Scientist: The target is ribonuclease K6 from Saimiri sciureus, with this sequence: IPKHLTKARWFEIQHIRPSPLQCNRAMNGINNYTQHCKPQNTFLHDSFQNVAAVCDLLSITCKNGYHNCHQSLKPVNMTDCRLTSGSYPQCRYSTAAQYKLFIIACEPPQKSDPPYNLVPVHLDSIL

The starting minibinder is: MLSAAERRRIIREAMRVIRATPNSYRKTEIFYEYWYAYEDAGERALFMEFLAEFEAEFGLPDSYS

Modelled complex:
């Protein structure tokens, strides 16, 4: 996690974009933090508020065996970005639209996070 | 530049380490450690082949620590 970012803020930077996008441009916001080309990334086309509301739903088991995961009730529009060529800083991606359910891991907010009961910190799965 | 045989050997060893790791989030963290090392070495064929192999066996490496 980049310095001075909370887990929830890093989740938002990586996975929340309200509108459909072109991956070559959108991935710059992630890759500039890490100084690498992320090999694959999913952007959810919804608000942080709507995604965070999923944290209030029934707890389910995550891929790692923890029990702090929550599944969305309805599919959302998403974009799948996959590295096709280049190396940092010239990262080239394919862009593919999807309409799927998602599972997120949620934790109590850190000091600078919005004051929700739980905030999303990890994208666990797409269904 | 690495040969195809050398790339296959390197990926096979990385996948052995990843398979041996029981926690799926930790598998993804280890994937990224190798990924960054391969990218820093400038070995594009290596890291693209590694991504393909990881995804085929474990699905999307979309967890990020």
């Amino acid at each position: 996690i980049p310095k001075h970012l909370t887990k929830a803020r890093w989740f938002e930077i990586q996975h929340i974009r309200p509108s459909p996008l072109q991956c070559n441009r959108a991935m710059n916001g992630i890759n500039n933090y890490t100084q690498h080309c992320k090999p694959q990334n999913t952007f959810l086309h919804d608000s942080f508020q709507n995604v965070a509301a999923v944290c209030d739903l029934l707890s389910i088991t995550c891929k790692n065996g923890y029990h702090n995961c929550h599944q969305s009730l309805k599919p959302v529009n998403m974009t799948d970005c996959r590295l096709t060529s280049g190396s940092y800083p010239q990262c080239r991606y394919s862009t593919a639209a999807q309409y799927k359910l998602f599972i997120i891991a949620c934790e109590p907010p850190q000091k600078s996070d919005p004051p929700y009961n739980l905030v999303p910190v990890h994208l666990d799965s797409i269904l | 530049m690495l040969s195809a045989a050398e790339r296959r050997r390197i990926i096979r060893e990385a996948m052995r380490v990843i398979r041996a790791t029981p926690n799926s989030y930790r598998k993804t963290e280890i994937f990224y450690e190798y990924w960054y090392a391969y990218e820093d070495a400038g070995e594009r064929a290596l890291f693209m082949e590694f991504l393909a192999e990881f995804e085929a066996e474990f699905g999307l490496p979309d967890s990020y620590s």

All structures and binding effects here come from computation rather than measurement.

What happens with Tyr25Asp + Arg44Asp + Tyr64Phe in the binder?

Colleague: That mutant is predicted to be harmless but no better, so the starting design stays. In a shifted pose, loop residue Phe64 settles against target Trp10, Phe11 and His15. However, Asp25 in helix 2 loses target His122 and Asp124, and Asp44 in helix 3 loses a hydrogen bond to the target's Thr84 backbone. Gains and losses may cancel.

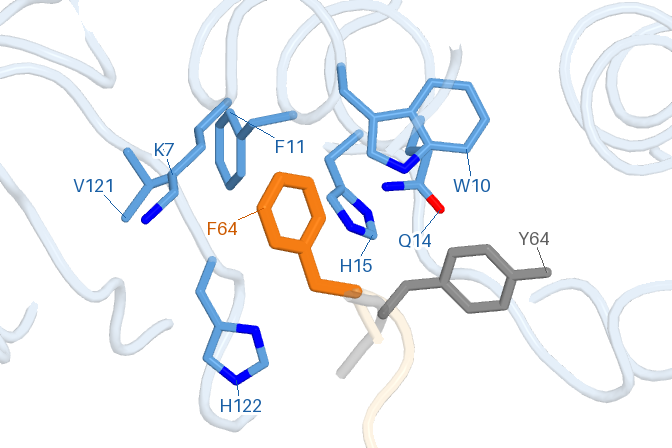
Tyr64Phe is shown with the old side chain gray, the new one orange, and target residues including Trp10, Phe11 and His15 blue. These views use one predicted model apiece and draw its polar contacts as dashes; the text counts only contacts that most of the models share.

Scientist: What about Tyr25His alone?

Colleague: It is predicted to be harmless, with no gain, and is not kept. The tyrosine lies against target Asn64 and His122 and hydrogen-bonds to Asp124. The mutant's placement is too uncertain to say what histidine does instead.

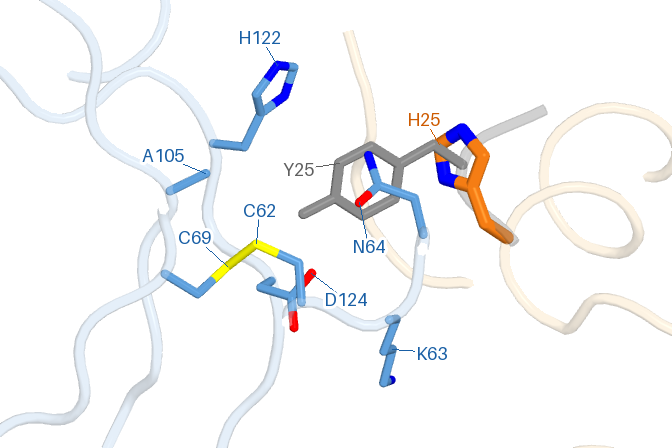
Tyr25His is shown with target Asn64, His122 and Asp124.

Scientist: And Tyr25Trp + Asp62Trp?

Colleague: The predicted effect is neutral, so neither is adopted. Trp25, also an aromatic hydrogen-bond donor, preserves the bond to target Asp124. Loop position 62 goes from glancing contacts to resting on target Pro39, Gln40 and Arg82, and the binder shifts without net benefit.

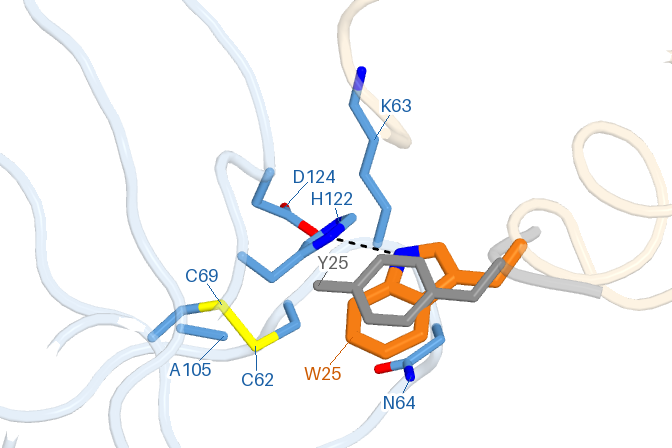
Tyr25Trp appears beside target Asn64, His122 and Asp124.

Scientist: What does Ser63Asp do?

Colleague: It is predicted to be helpful, giving the best design so far. This loop serine hydrogen-bonds to target His122. Aspartate stays against His122 but bonds to target His15 instead. A carboxylate plausibly suits these histidines, which can donate hydrogen bonds and carry positive charge.

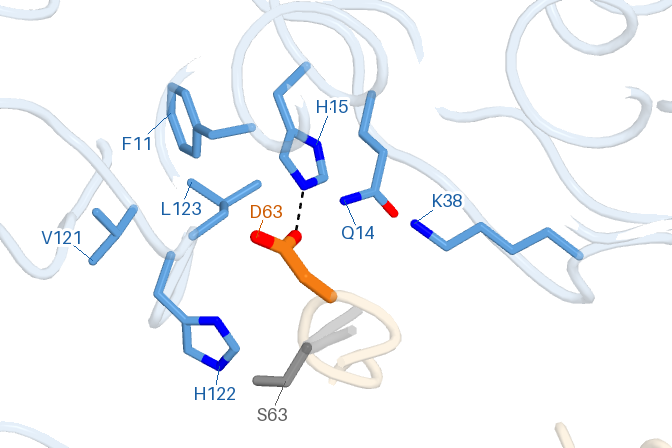
Ser63Asp is shown with target His15, Lys38 and His122.

Scientist: Building on that, how does Tyr25His + Leu60Tyr + Pro61Asn fare?

Colleague: It is harmless in the predictions, but brings no advance and is set aside. Loop residue Tyr60 adds hydrogen bonds to target Gln40 and Thr42, which leucine's side chain cannot make. His25 gives up target His122 and Asp124, perhaps offsetting that, while Asn61 only grazes the target, as proline does.

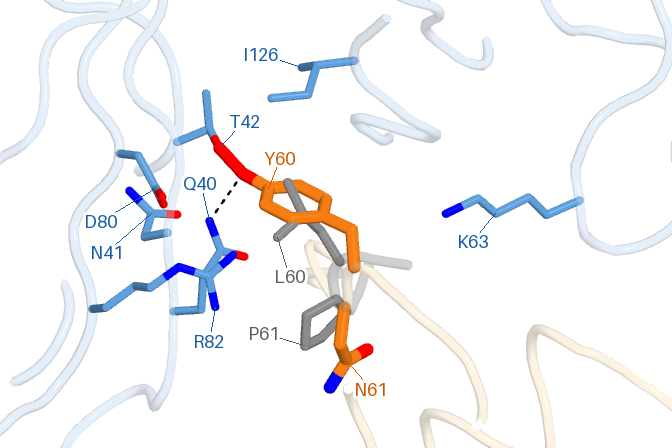
Leu60Tyr + Pro61Asn is drawn with target Gln40, Thr42 and Ile126.

Scientist: What if Tyr25Asp comes by itself?

Colleague: The computed effect is neutral, and tyrosine stays. Aspartate trades the hydrogen bond with target Asp124 for one with Asn64 and loses His122. This version of the binder seems to tolerate a short polar residue here.

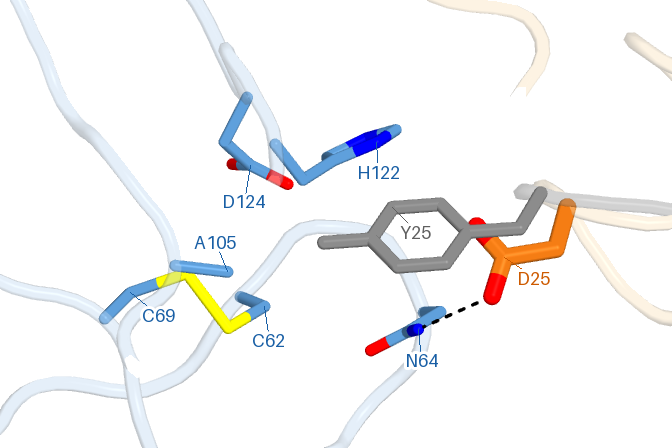
Tyr25Asp is drawn with target Asn64, His122 and Asp124.

Scientist: What comes of Leu60Asp + Pro61Gln + Asp62Tyr?

Colleague: These loop changes are predicted to be harmless without helping, so none is kept. Asp60 exchanges leucine's contacts with target Gln40 and Ile126 for a salt bridge to Arg82, and Gln61 reaches target Lys63. Tyr62 leaves target His122 for Pro39, Gln40 and Arg82. The loop appears to swap one set of contacts for another of similar worth.

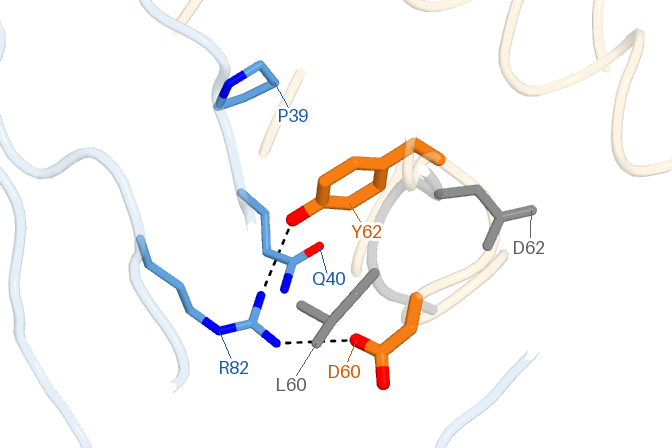
Leu60Asp + Asp62Tyr is shown with target Pro39, Gln40 and Arg82, with the old binder overlaid on the new pose.

Scientist: How about Tyr25Asn + Glu55Tyr + Asp63Ser?

Colleague: That is predicted to be very harmful and is dropped. It removes the carboxylates through which Glu55, in helix 3, pairs with target Arg82 and Asp63 bonds to target His15, along with the Tyr25 ring. Those losses may add up, but there is no reliable pose to show new contacts.

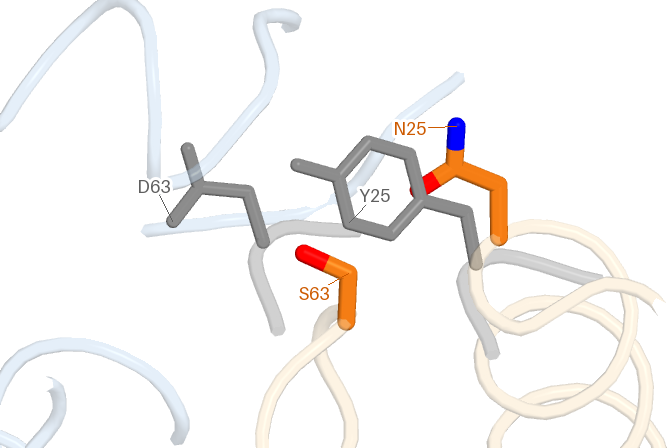
Tyr25Asn + Asp63Ser is shown with the old binder overlaid on the new pose and no target residue near enough to draw.

Scientist: And Tyr25Asn + Trp35Ala + Leu60Tyr?

Colleague: The predictions find it harmful, so it is left behind. Trp35, in helix 2, covers target Pro39 and Leu83 and hydrogen-bonds to the Cys37 backbone, whereas alanine makes no lasting contact. Asn25 only brushes the target, Tyr60 lies on target Gln40 and Arg82, and the binder moves. Uncovering the nonpolar patch is a likely cost, though that change is not isolated.

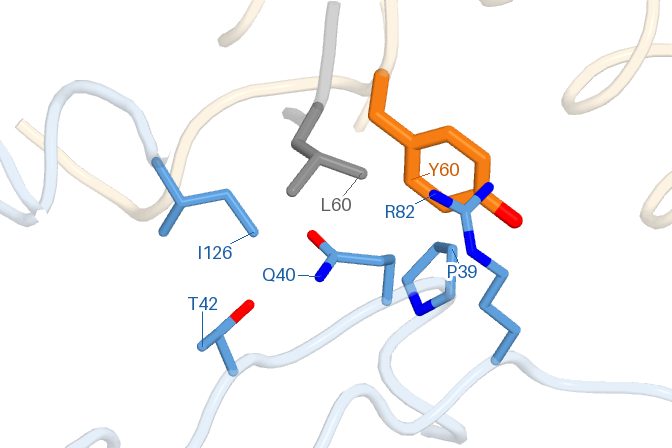
Leu60Tyr appears with target Gln40, Arg82 and Ile126.

Scientist: What does Tyr25His + Trp35Phe + Ser65Tyr give?

Colleague: It is predicted to be slightly helpful, and all three changes carry forward. Phe35 loses the bond to target Cys37 but, unlike alanine, still covers Pro39. His25 retains only target Asn64, and the terminal Tyr65 loses serine's backbone bond to target Ile1. Elsewhere, binder Asp40 bonds to target His36 and binder Asp62 pairs with target Lys63, which may tip the balance.

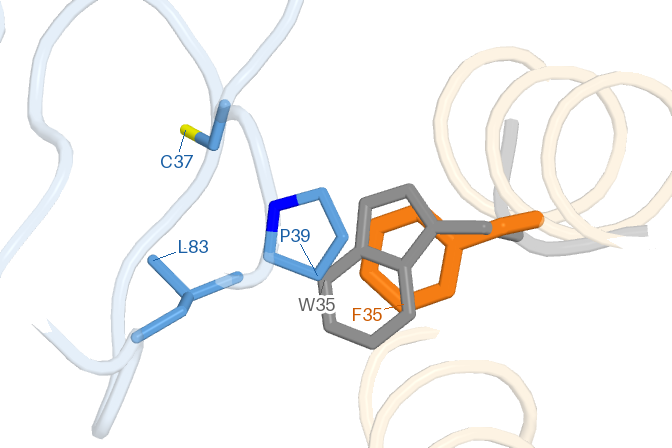
Trp35Phe is drawn with target Cys37, Pro39 and Leu83.

Scientist: What happens with Glu39Gly + Pro61Ser + Tyr65Ile?

Colleague: This mutant is expected to be very harmful and is discarded. Glu39, in helix 2, lies against target His36 and hydrogen-bonds to the Cys37 backbone, while the other two positions hardly meet the target. Glycine removes that side chain and can weaken a helix, making it the main suspect, but the new pose is too uncertain to confirm this.

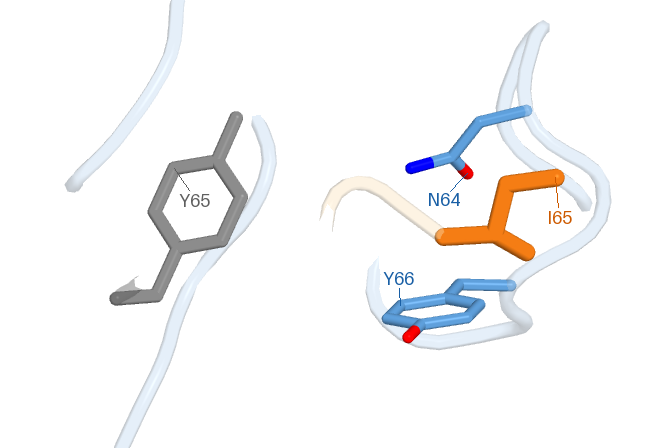
Tyr65Ile is shown near target Asn64 and Tyr66, with the old binder overlaid on the new pose.

Scientist: How does His25Tyr + Phe31Tyr + Arg44Glu fare?

Colleague: It is predicted to be very helpful and becomes the best design so far. Tyr25 regains its hydrogen bond to target Asp124, and Tyr31, in helix 2, stays on target Pro39. Glu44 bonds to the backbone of target Gly86, where arginine merely rests. Binder Tyr32 and Tyr36 also gain contact with target Lys38. No single change can take the credit.

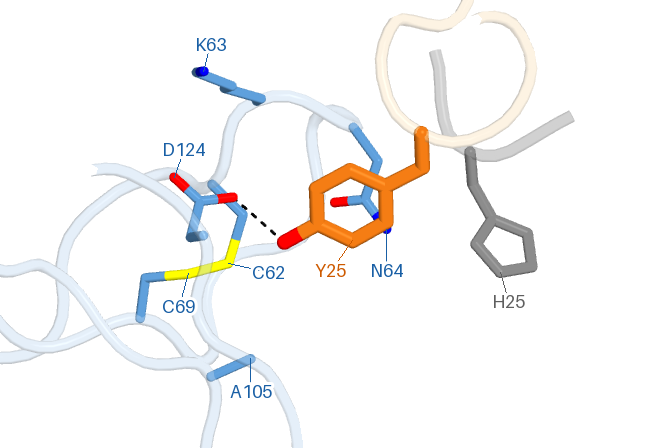
His25Tyr appears with target Lys63, Asn64 and Asp124.

Scientist: What about Tyr25Asn + Met48Leu + Leu60Glu?

Colleague: The predicted effect is very harmful, so none stays. Asn25 bonds to target Asn64 but loses Asp124, while Leu48, in helix 3, keeps methionine's contacts with target Leu83 and Thr84. Glu60 forms a salt bridge with target Arg82 but also comes close to Asp80. That repulsion and the missing tyrosine may outweigh the new pairing.

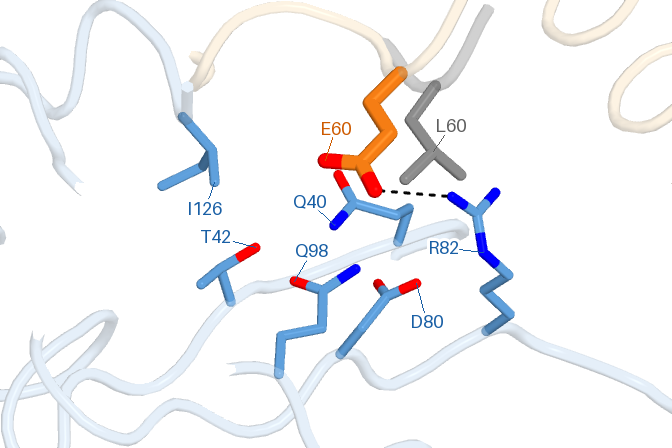
Leu60Glu is drawn with target Gln40, Asp80 and Arg82.

Scientist: And Tyr36His + Glu44Asp + Glu55Asp?

Colleague: Together they are predicted to be harmful and are not adopted. Tyr36, in helix 2, spans target His36, Lys38 and Pro39, but histidine reaches only the first. Asp44 loses the bond to target Gly86, although Asp55 still pairs with target Arg82. Shorter reach at positions 36 and 44 is a plausible cause, and binder Tyr25 also loses its hydrogen bond.

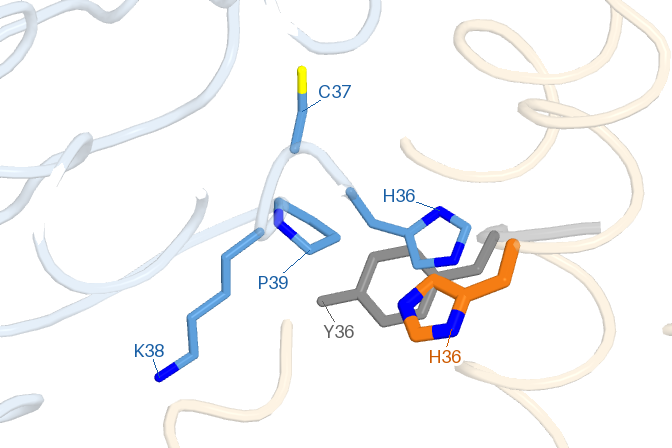
The binder's Tyr36His is shown with target His36, Lys38 and Pro39.

Scientist: What does Tyr31Phe + Tyr65Ala do?

Colleague: It is probably harmful, going by the predictions, so both tyrosines stay. Either ring at position 31 rests on target Pro39, and either residue at 65 only skims the target. Those contacts explain little, though binder Tyr36, Glu44 and Phe47 each lose a contact elsewhere.

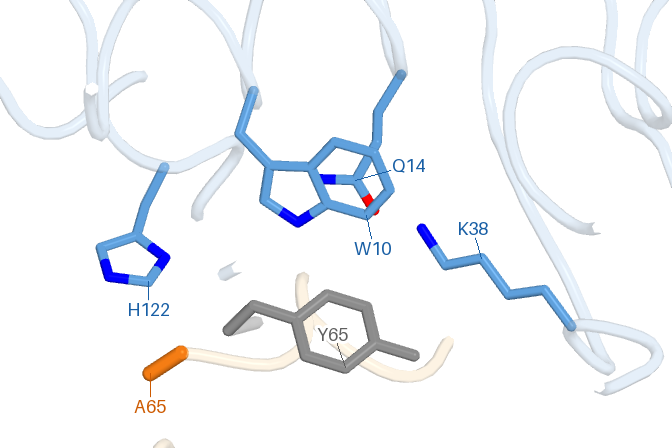
Tyr65Ala appears near target Trp10 and His122.

Scientist: How about Arg26Ala + Tyr65Thr?

Colleague: This pair is predicted to be helpful and joins the best design so far. Position 26, in helix 2, has no lasting target contact before or after, and Thr65 grazes target His122 much as tyrosine does. Binder Glu44 gains contact with target Ser85, but the contacts do not clearly explain the improvement.

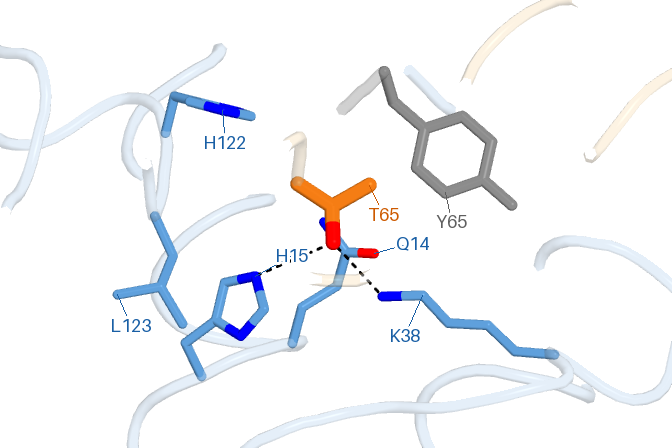
Tyr65Thr is shown near target His15 and His122, with the old binder overlaid on the new pose.

Scientist: What comes of Tyr36Thr + Phe47His + Asp63Met?

Colleague: The mutant is computed to be harmful and is set aside. Thr36 loses target Lys38 and Pro39. His47, in helix 3, bonds to the target's Gly86 backbone but gives up phenylalanine's contact with Leu83. Met63 engages target Lys63, Leu123 and Asp124, whereas aspartate by now makes only faint contacts. That apparently fails to repay the lost aromatic packing.

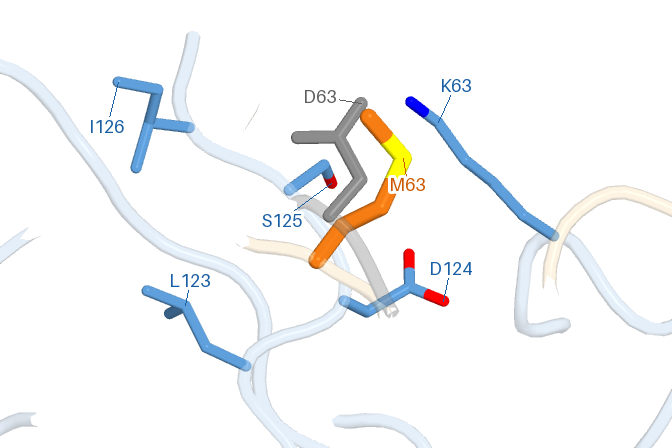
Asp63Met is drawn with target Lys63, Leu123 and Asp124.

Scientist: And Phe35Met + Asp40Gln?

Colleague: That is predicted to be very harmful, and neither change is kept. Met35 holds target Pro39 but loses Leu83, while position 40, also in helix 2, just brushes target His36 either way. The binder shifts, and its Tyr25 leaves target Asn64 and Asp124. A rigid ring may seat this helix better than flexible methionine, though the two changes are not separated.

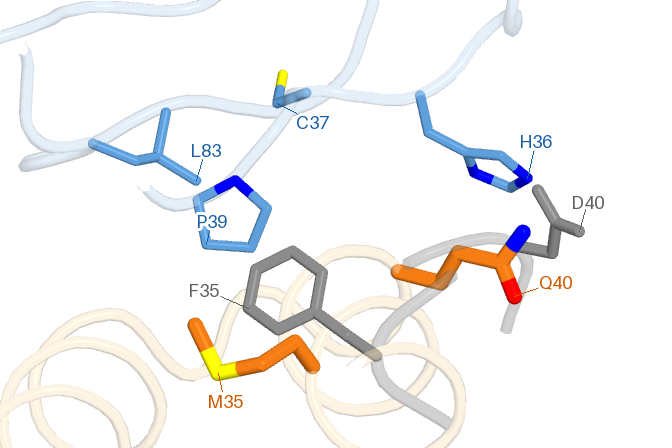
Phe35Met + Asp40Gln appears with target His36, Pro39 and Leu83.

Scientist: Which design is best overall?

Colleague: It is the one carrying Arg26Ala + Phe31Tyr + Trp35Phe + Arg44Glu + Ser63Asp + Ser65Thr, predicted to be far better than the start, with a confidently modelled interface. Its sequence is: MLSAAERRRIIREAMRVIRATPNSYAKTEIYYEYFYAYEDAGEEALFMEFLAEFEAEFGLPDDYT

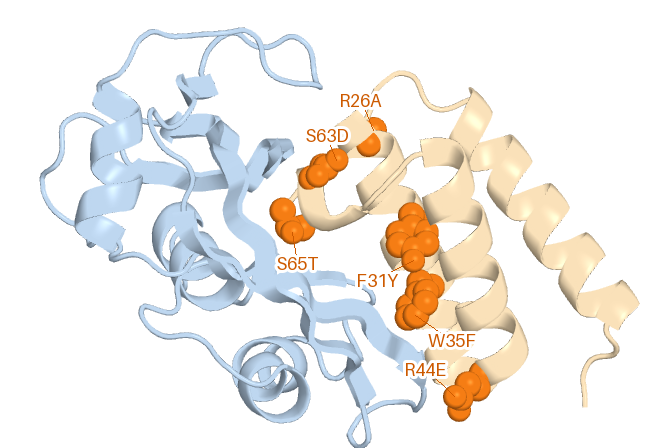
The final complex is shown with the target pale blue, the binder pale orange, and side chains that differ from the start as orange spheres.

Scientist: What does this target want from a binder?

Colleague: The predictions favor an aromatic face on helix 2, with Tyr31, Tyr32, Phe35 and Tyr36 gathered around target Pro39. On helix 3, nonpolar Phe47 and Met48 cover target Leu83. Acidic side chains border this core: Glu39 bonds to the target backbone at Cys37 and Tyr88, Glu44 does so at Gly86, and Glu55 pairs with target Arg82. Aspartate is favored over serine at binder position 63, although its contacts fade in later designs. Tyrosine at 25 reaches target Asp124, though earlier designs tolerate replacements there.

The predictions argue against losing the ring at binder position 35, shrinking Tyr36, putting glycine at 39, or placing an acid close to target Asp80, with the caution that each warning comes from combined changes. Extra contacts from binder positions 60 to 62 bring no predicted gain in the mutants that alter those residues.